# Side-chain swaps in a minibinder against a restriction endonuclease

The target was a restriction endonuclease from Betaproteobacteria.

Target sequence: MSSPSAAKPAAWSIELIRDIEWKRFEDVCQQFYESKGIRSETTALGPDGGIDIRLFRDDSGKATSIVQGKAWGERFVGVKPVRELLGVMTHEKIVKAFFMTSGKYSDEAKDFAKANRITLIDGEMFLMMINRLPEPARDTLLAFATAGDYRTPSCPSCGVKMRAVKGRGGKADFWGCQRYPVCKQSLGMRGAG

Starting binder: GPADKREILRTAERRIRERREQGQDADFLVEMKRLMKGMDLEQMRQMLEFFLEFGLDGDDARADREVIEELLRMLERMLQ

Predicted structure:
Amino acid sequence: MSSPSAAKPAAWSIELIRDIEWKRFEDVCQQFYESKGIRSETTALGPDGGIDIRLFRDDSGKATSIVQGKAWGERFVGVKPVRELLGVMTHEKIVKAFFMTSGKYSDEAKDFAKANRITLIDGEMFLMMINRLPEPARDTLLAFATAGDYRTPSCPSCGVKMRAVKGRGGKADFWGCQRYPVCKQSLGMRGAG
Amino acid sequence: GPADKREILRTAERRIRERREQGQDADFLVEMKRLMKGMDLEQMRQMLEFFLEFGLDGDDARADREVIEELLRMLERMLQ
């Protein structure tokens, strides 16, 4: 396969952040906080594919904040996932949270977050933060982000790499789970005809 | 309002120029200002608070931290 031999990115860019598939993006978010010496814990992968990252910035043994990462590509985050994050904050009595995406946010999501101590972080803001890491940490994070196949999405239901499936009858191609038909999860492809 | 946004952006530009006249790196401030042009005041405040919490530790970030703290004081006044 001649195409897979192309050089991987030598530096962080907004294009790279937008190209990283959703699961790897969430892992990169966690590794960013770890590279700053902030202890973190994650929940198990859920059916929606989201990961809650709990940050521990004091010695209380209780998380001081929650980070929710979502990589939507060309889609945008509506208010529903931001409301769900508030629910987790309330249940766990955590007063500060961050939502992180490579996509965009709806106005309703922005308004809701503002009222509820949830900070919305997009890919450009994240890039600025990554570029402020010391060079060894920034380079380690880049190697992590670009290791292996970072563009093919992981299945939200079972975690395996998905497979490109040809659309039939003029329908668009899509990502299907490799465990089909045992796992019937699918995802749309970005902007492909 | 629009006048408040112009005042914030003028302050950022002044601090960028001061940094350059001292022969010091202004790249972070230039990129910060670029993002702020597309934001309302609340978005700016949220971004600047995020940067203070997670991105500007250590001695080499002190000058950037001082600029962000100045901008946050202005934003707090404007958003009352």

All structures and effects on binding were computed by prediction, not measured.

## Step 1: F51W+A61E

F51W+A61E ranked far worse than the starting design. In binder helix 3, W51 kept the contacts of F51 with target M128 and M129, while E61 in helix 4 gained a salt bridge to target R132. These contacts did not explain the drop.

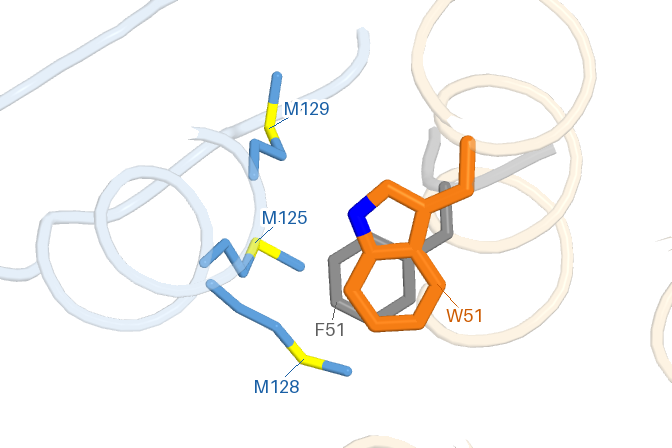
F51W beside target M125, M128 and M129, with the old side chain gray, the new one orange and target residues blue. Each close-up shows one of several predicted models, with close polar atoms joined by dashes; the text follows the consensus of the predictions, so the two can differ.

## Step 2: F28I+E42K

With F28I+E42K, predicted affinity was much lower. In binder helix 2, F28 had rested on target M128 and R132, but I28 reached only R132. K42 in helix 3 still touched target K114, where replacing an acid with a like charge may have added repulsion.

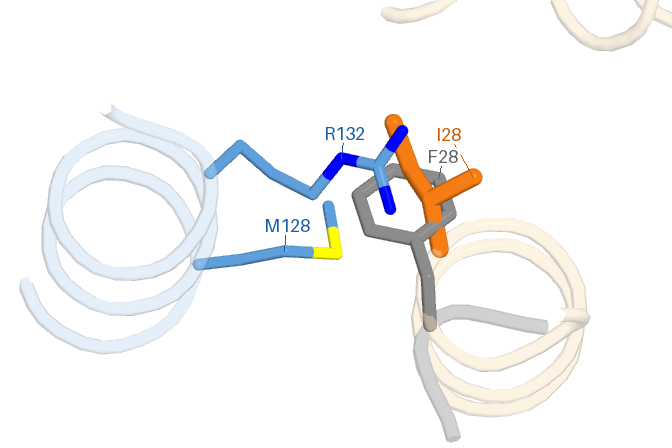
F28I with target M128 and R132.

## Step 3: F54I+D57F

The predicted effect of F54I+D57F was negative. Binder F54, in helix 3, had contacted target Y33, I38, L55, R57 and F98 and made a backbone hydrogen bond to K36. The smaller I54 kept only Y33 and I38 and added target F32, suggesting a less well filled site. The binder's loop residue F57 only grazed target R132, and salt bridges to target E124 and R132 disappeared.

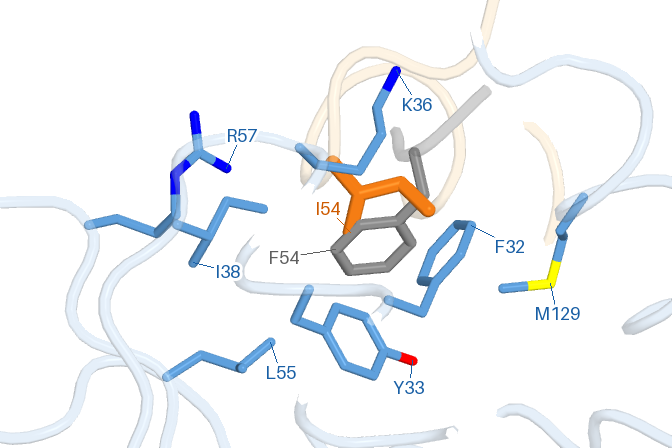
F54I among target F32, Y33, I38, L55 and R57.

## Step 4: R34D+Q46S+F54D

R34D+Q46S+F54D was expected to reduce affinity sharply. Binder position 34, in helix 2, lost its salt bridge to target E124, and the short S46 in helix 3 scarcely reached target T119. Binder D54 paired with target R57 but gave up I38, L55 and F98. Any of these losses could have contributed.

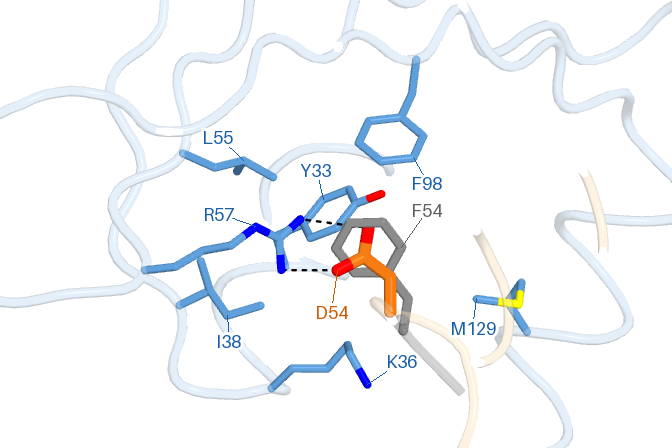
F54D near target Y33, K36, R57 and F98.

## Step 5: E31D+F54K

E31D+F54K ranked far below the running best. D31 in binder helix 2 still lay against target M128, whereas K54 retained only target F98, and binder E53 lost its salt bridge to target R57. Lysine probably suited this largely hydrophobic, arginine-flanked site poorly.

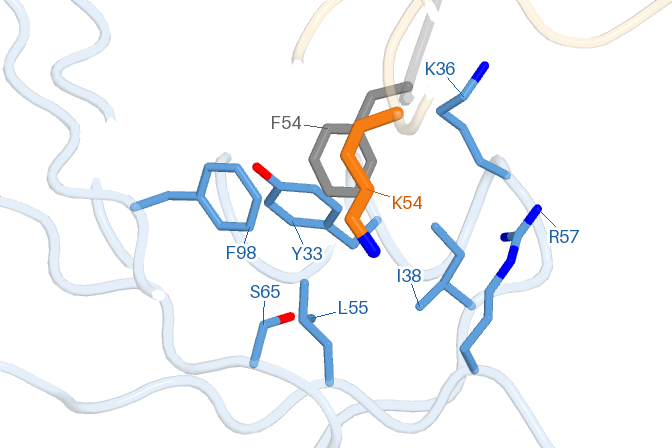
F54K with target Y33, I38, R57 and F98.

## Step 6: F54L+D64T

Predicted affinity fell with F54L+D64T. Binder L54 touched target F32, Y33 and M129, losing the ring's reach to I38, L55, R57 and F98. In binder helix 4, neutral T64 could not maintain the salt bridge to target R132.

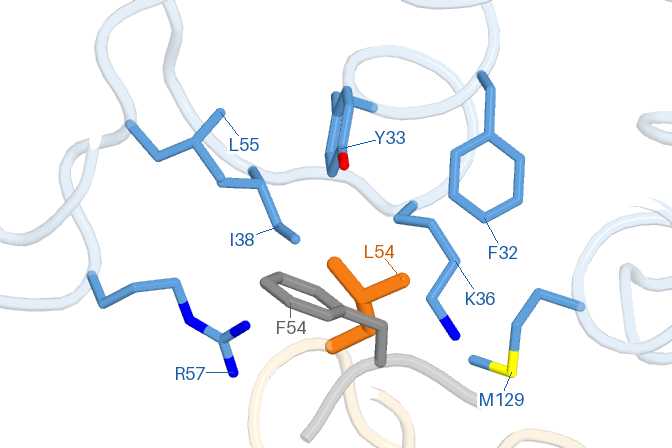
F54L among target F32, Y33, I38 and M129.

## Step 7: Q43E+F50Y

Q43E+F50Y, both in binder helix 3, ranked better and became the running best. Q43 had only brushed target K110, whereas E43 formed a salt bridge with target K114. Y50 preserved the ring's contacts with target F98, I121 and M129, and its hydroxyl added a hydrogen bond to target Y33. Binder Q46 also gained a hydrogen bond to the target I118 backbone. The pair apparently added polar partners without sacrificing packing.

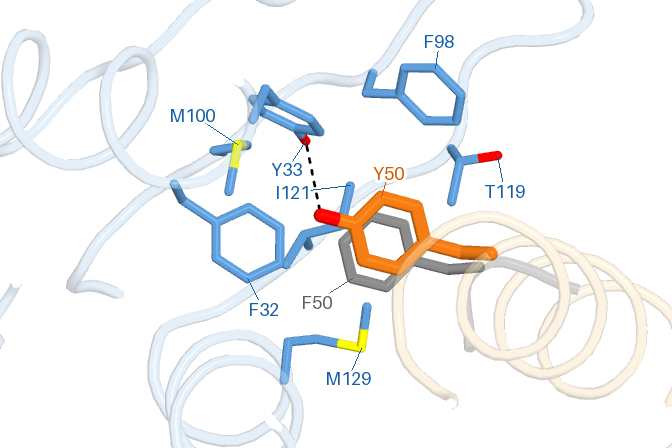
F50Y with target Y33, F98, I121 and M129.

## Step 8: F28L+E42D

F28L+E42D had a negative predicted effect. Binder L28 still met target M128 and R132, and D42 still met target K114. However, binder E43 moved its salt bridge from target K114 to K110, and Q46 lost its bond to target I118. The shorter side chains may have seated the helices differently.

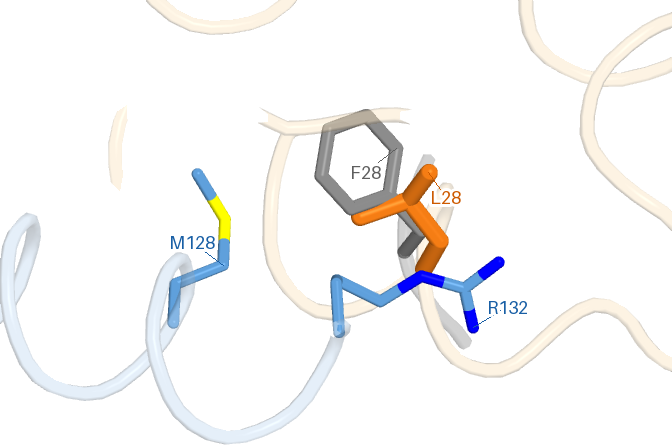
F28L beside target M128 and R132.

## Step 9: M32P+E42Q+G55V

M32P+E42Q+G55V ranked far worse. All three new residues made contacts: P32 with target M128, Q42 with target K114 and its backbone, and the loop residue V55 with target M129 and R132. Yet binder F28 lost both M128 and R132. Proline may have distorted helix 2, or valine may have strained a loop that needed glycine's flexibility.

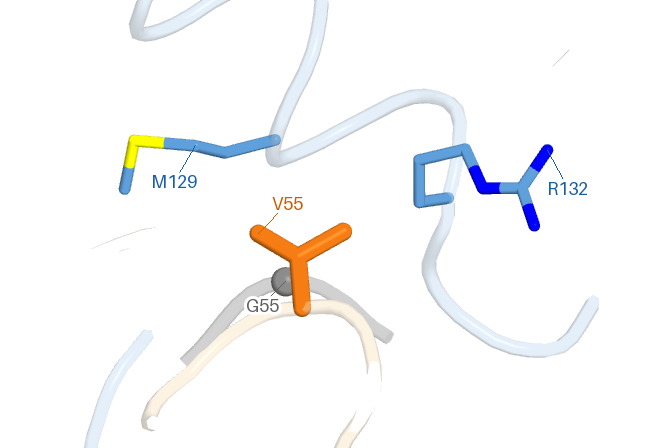
G55V next to target M129 and R132.

## Step 10: M32F+Q46H

M32F+Q46H was expected to reduce affinity. Binder F32 lay against target M128, which methionine had hardly reached. Binder H46 touched target K114 and T119 but lacked glutamine's hydrogen bond to the I118 backbone, and binder E43 lost its salt bridge to K114. The polar losses plausibly outweighed the added packing.

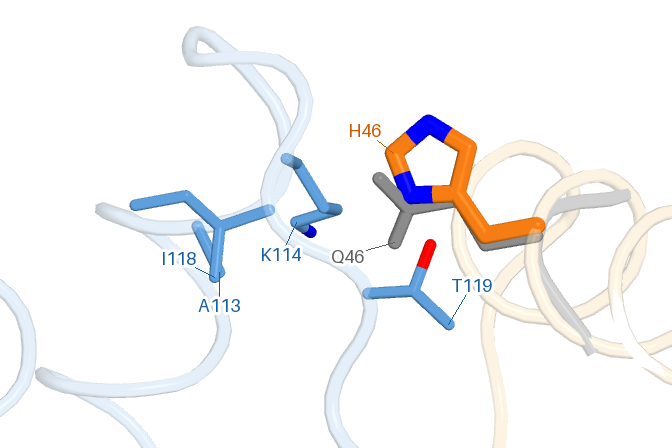
Q46H with target K114, I118 and T119.

## Step 11: M47I+Y50K+E53D

Predicted affinity was far lower for M47I+Y50K+E53D. These helix 3 swaps replaced the binder residues that covered target M125, sat among Y33, F98, I121 and M129, and paired with R57. No reliable bound arrangement emerged, so the new contacts could not be read. Placing lysine in a hydrophobic patch was one likely cost.

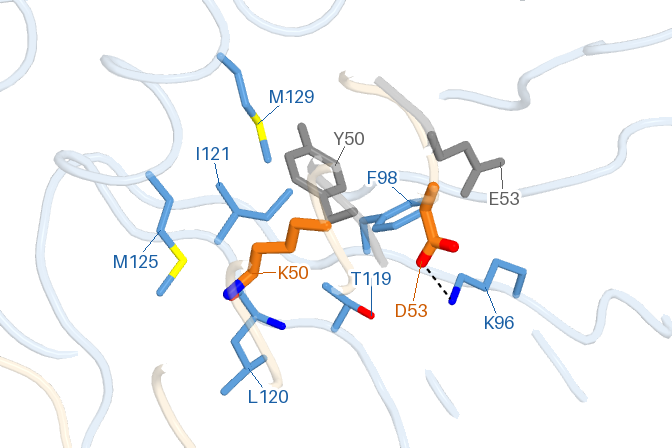
Y50K+E53D with target K96, F98, I121 and M129.

## Step 12: Q22R+K33L+E42V

Q22R+K33L+E42V left the ranking essentially unchanged and was not kept. Binder positions 22 and 33, in helices 1 and 2, had no lasting target contact before or after. V42 touched target K114 as glutamate had, suggesting that this contact did not require an acid.

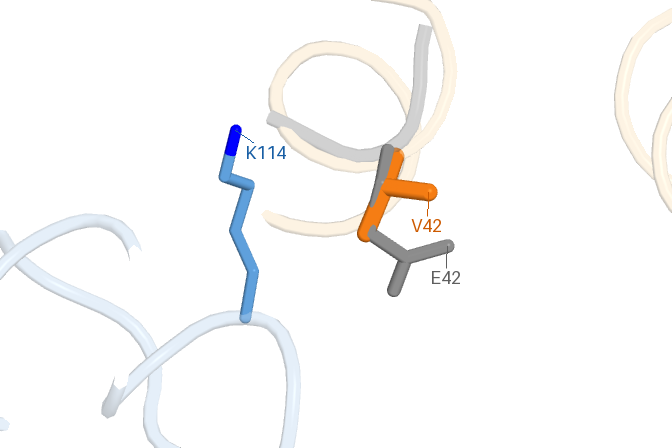
E42V beside target K114.

## Step 13: F54S+D64K

The predicted effect of F54S+D64K was strongly negative, and the model could not place the binder reliably. Serine removed the broadly contacting ring at binder position 54, while lysine replaced the acid that had paired with target R132. Both lost packing and charge repulsion were plausible causes.

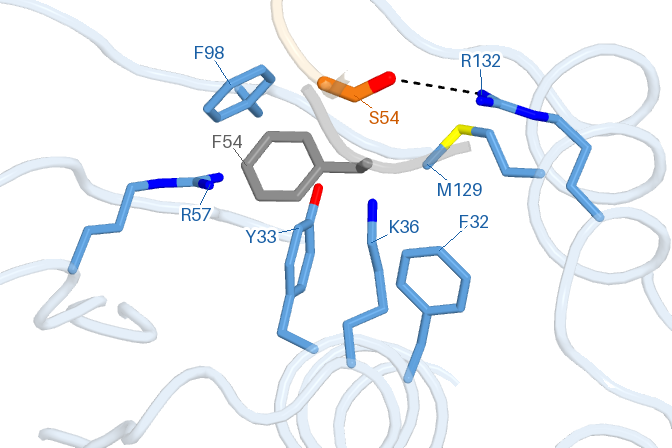
F54S with target Y33, K36, R57 and F98.

## Step 14: E43Q+R62D

E43Q+R62D ranked worse. Back to glutamine, binder position 43 lost its salt bridge to target K114 and only skimmed K110 and K114. Position 62, in helix 4, had no stable target contact either way. This pointed to a benefit from E43, although an indirect effect of D62 remained possible.

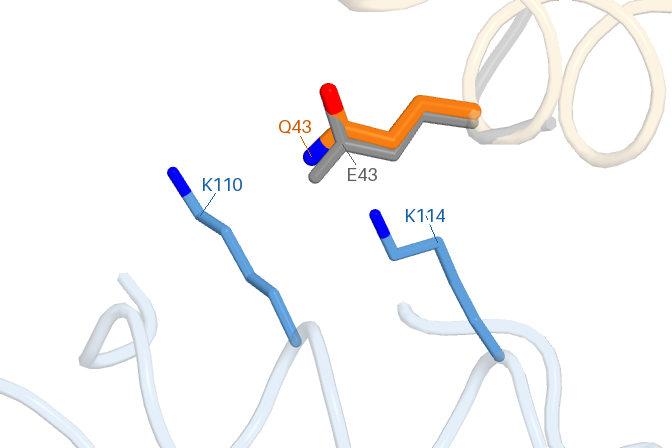
E43Q near target K110 and K114.

## Step 15: R19M+E42V+L56M

R19M+E42V+L56M was expected to enhance affinity and became the running best. Binder position 19, in helix 1, still had no persistent target contact, and V42 stayed against target K114. In the binder loop, M56 settled on target R132, which leucine had hardly reached, and G55 gained a backbone hydrogen bond to it. Since E42V had been part of a neutral step, the loop was the likelier source of the gain, though no swap was isolated.

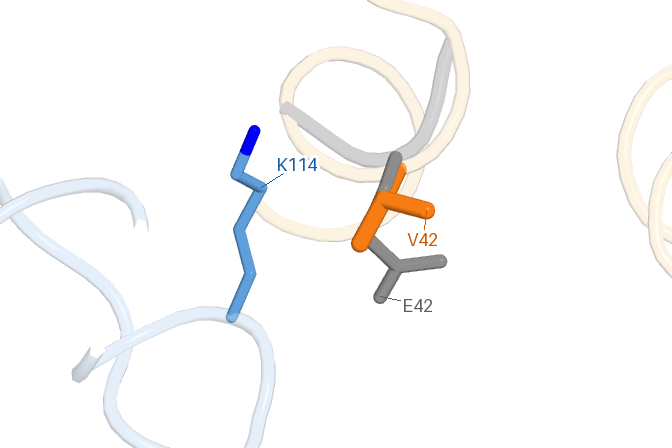
E42V against target K114.

## Step 16: F28M+M47Q

Predicted affinity was about the same with F28M+M47Q, which was not kept. Binder M28 held target R132 but lost M128, which binder M32 picked up along with M125. Binder Q47 exchanged packing on target M125 for a hydrogen bond to the target L120 backbone. Gains and losses seemed to balance.

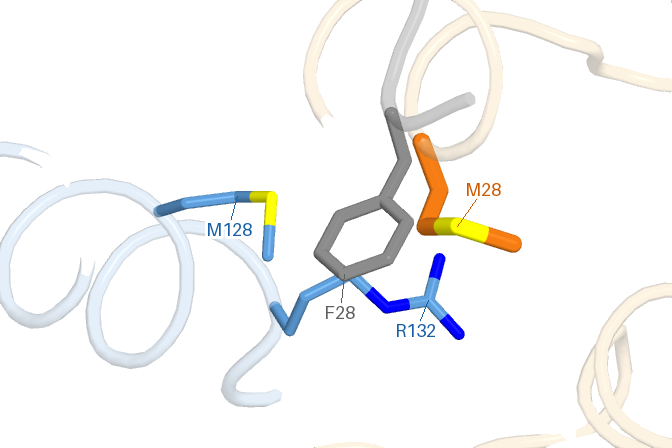
F28M with target M128 and R132.

## Step 17: M39H+M56K

M39H+M56K, both in binder loops, ranked worse. H39 lost methionine's marginal contact with target M125. K56 left target R132 and only grazed target K36, and binder G55 lost its hydrogen bond to R132. Repulsion between lysine and arginine may have displaced the loop.

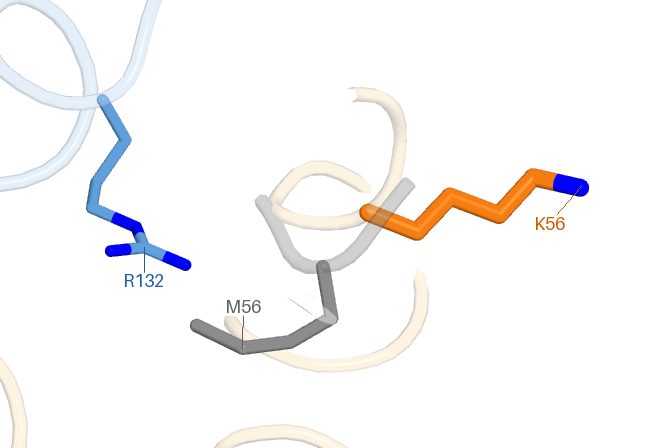
M56K with target R132.

## The final design

The best design overall came from step 15 and carried R19M+E42V+Q43E+F50Y+L56M. It ranked far better than the start, with a confidently predicted interface.

Final binder: GPADKREILRTAERRIREMREQGQDADFLVEMKRLMKGMDLVEMRQMLEYFLEFGMDGDDARADREVIEELLRMLERMLQ

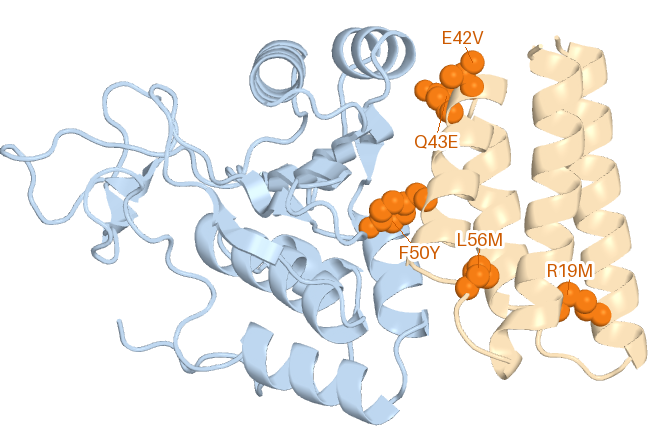
The final complex, with the target pale blue, the binder pale orange and side chains that differ from the start as orange spheres.

## What the predictions favor

The predictions favored an aromatic center on binder helix 3: F54 against target Y33, I38, L55, R57 and F98; Y50 against F98, I121 and M129, hydrogen bonded to Y33; and F51 on M128 and M129. From helix 2, binder F28 and L35 covered target M128, though position 28 tolerated methionine alongside M47Q.

Around this center, they favored acids facing the target's basic residues: binder D40 and E43 near K114, E53 at R57 and K96, D57 at K36, and D64 at R132. Binder R34 paired with target E124, Q46 bonded to the target I118 backbone, and the binder's G55 and M56 engaged target R132.

Designs ranked lower when they replaced F54, put lysine at binder position 42, 50, 56 or 64, or combined proline in helix 2 with valine at position 55. Because swaps always came in groups, these preferences for individual positions remained inferences.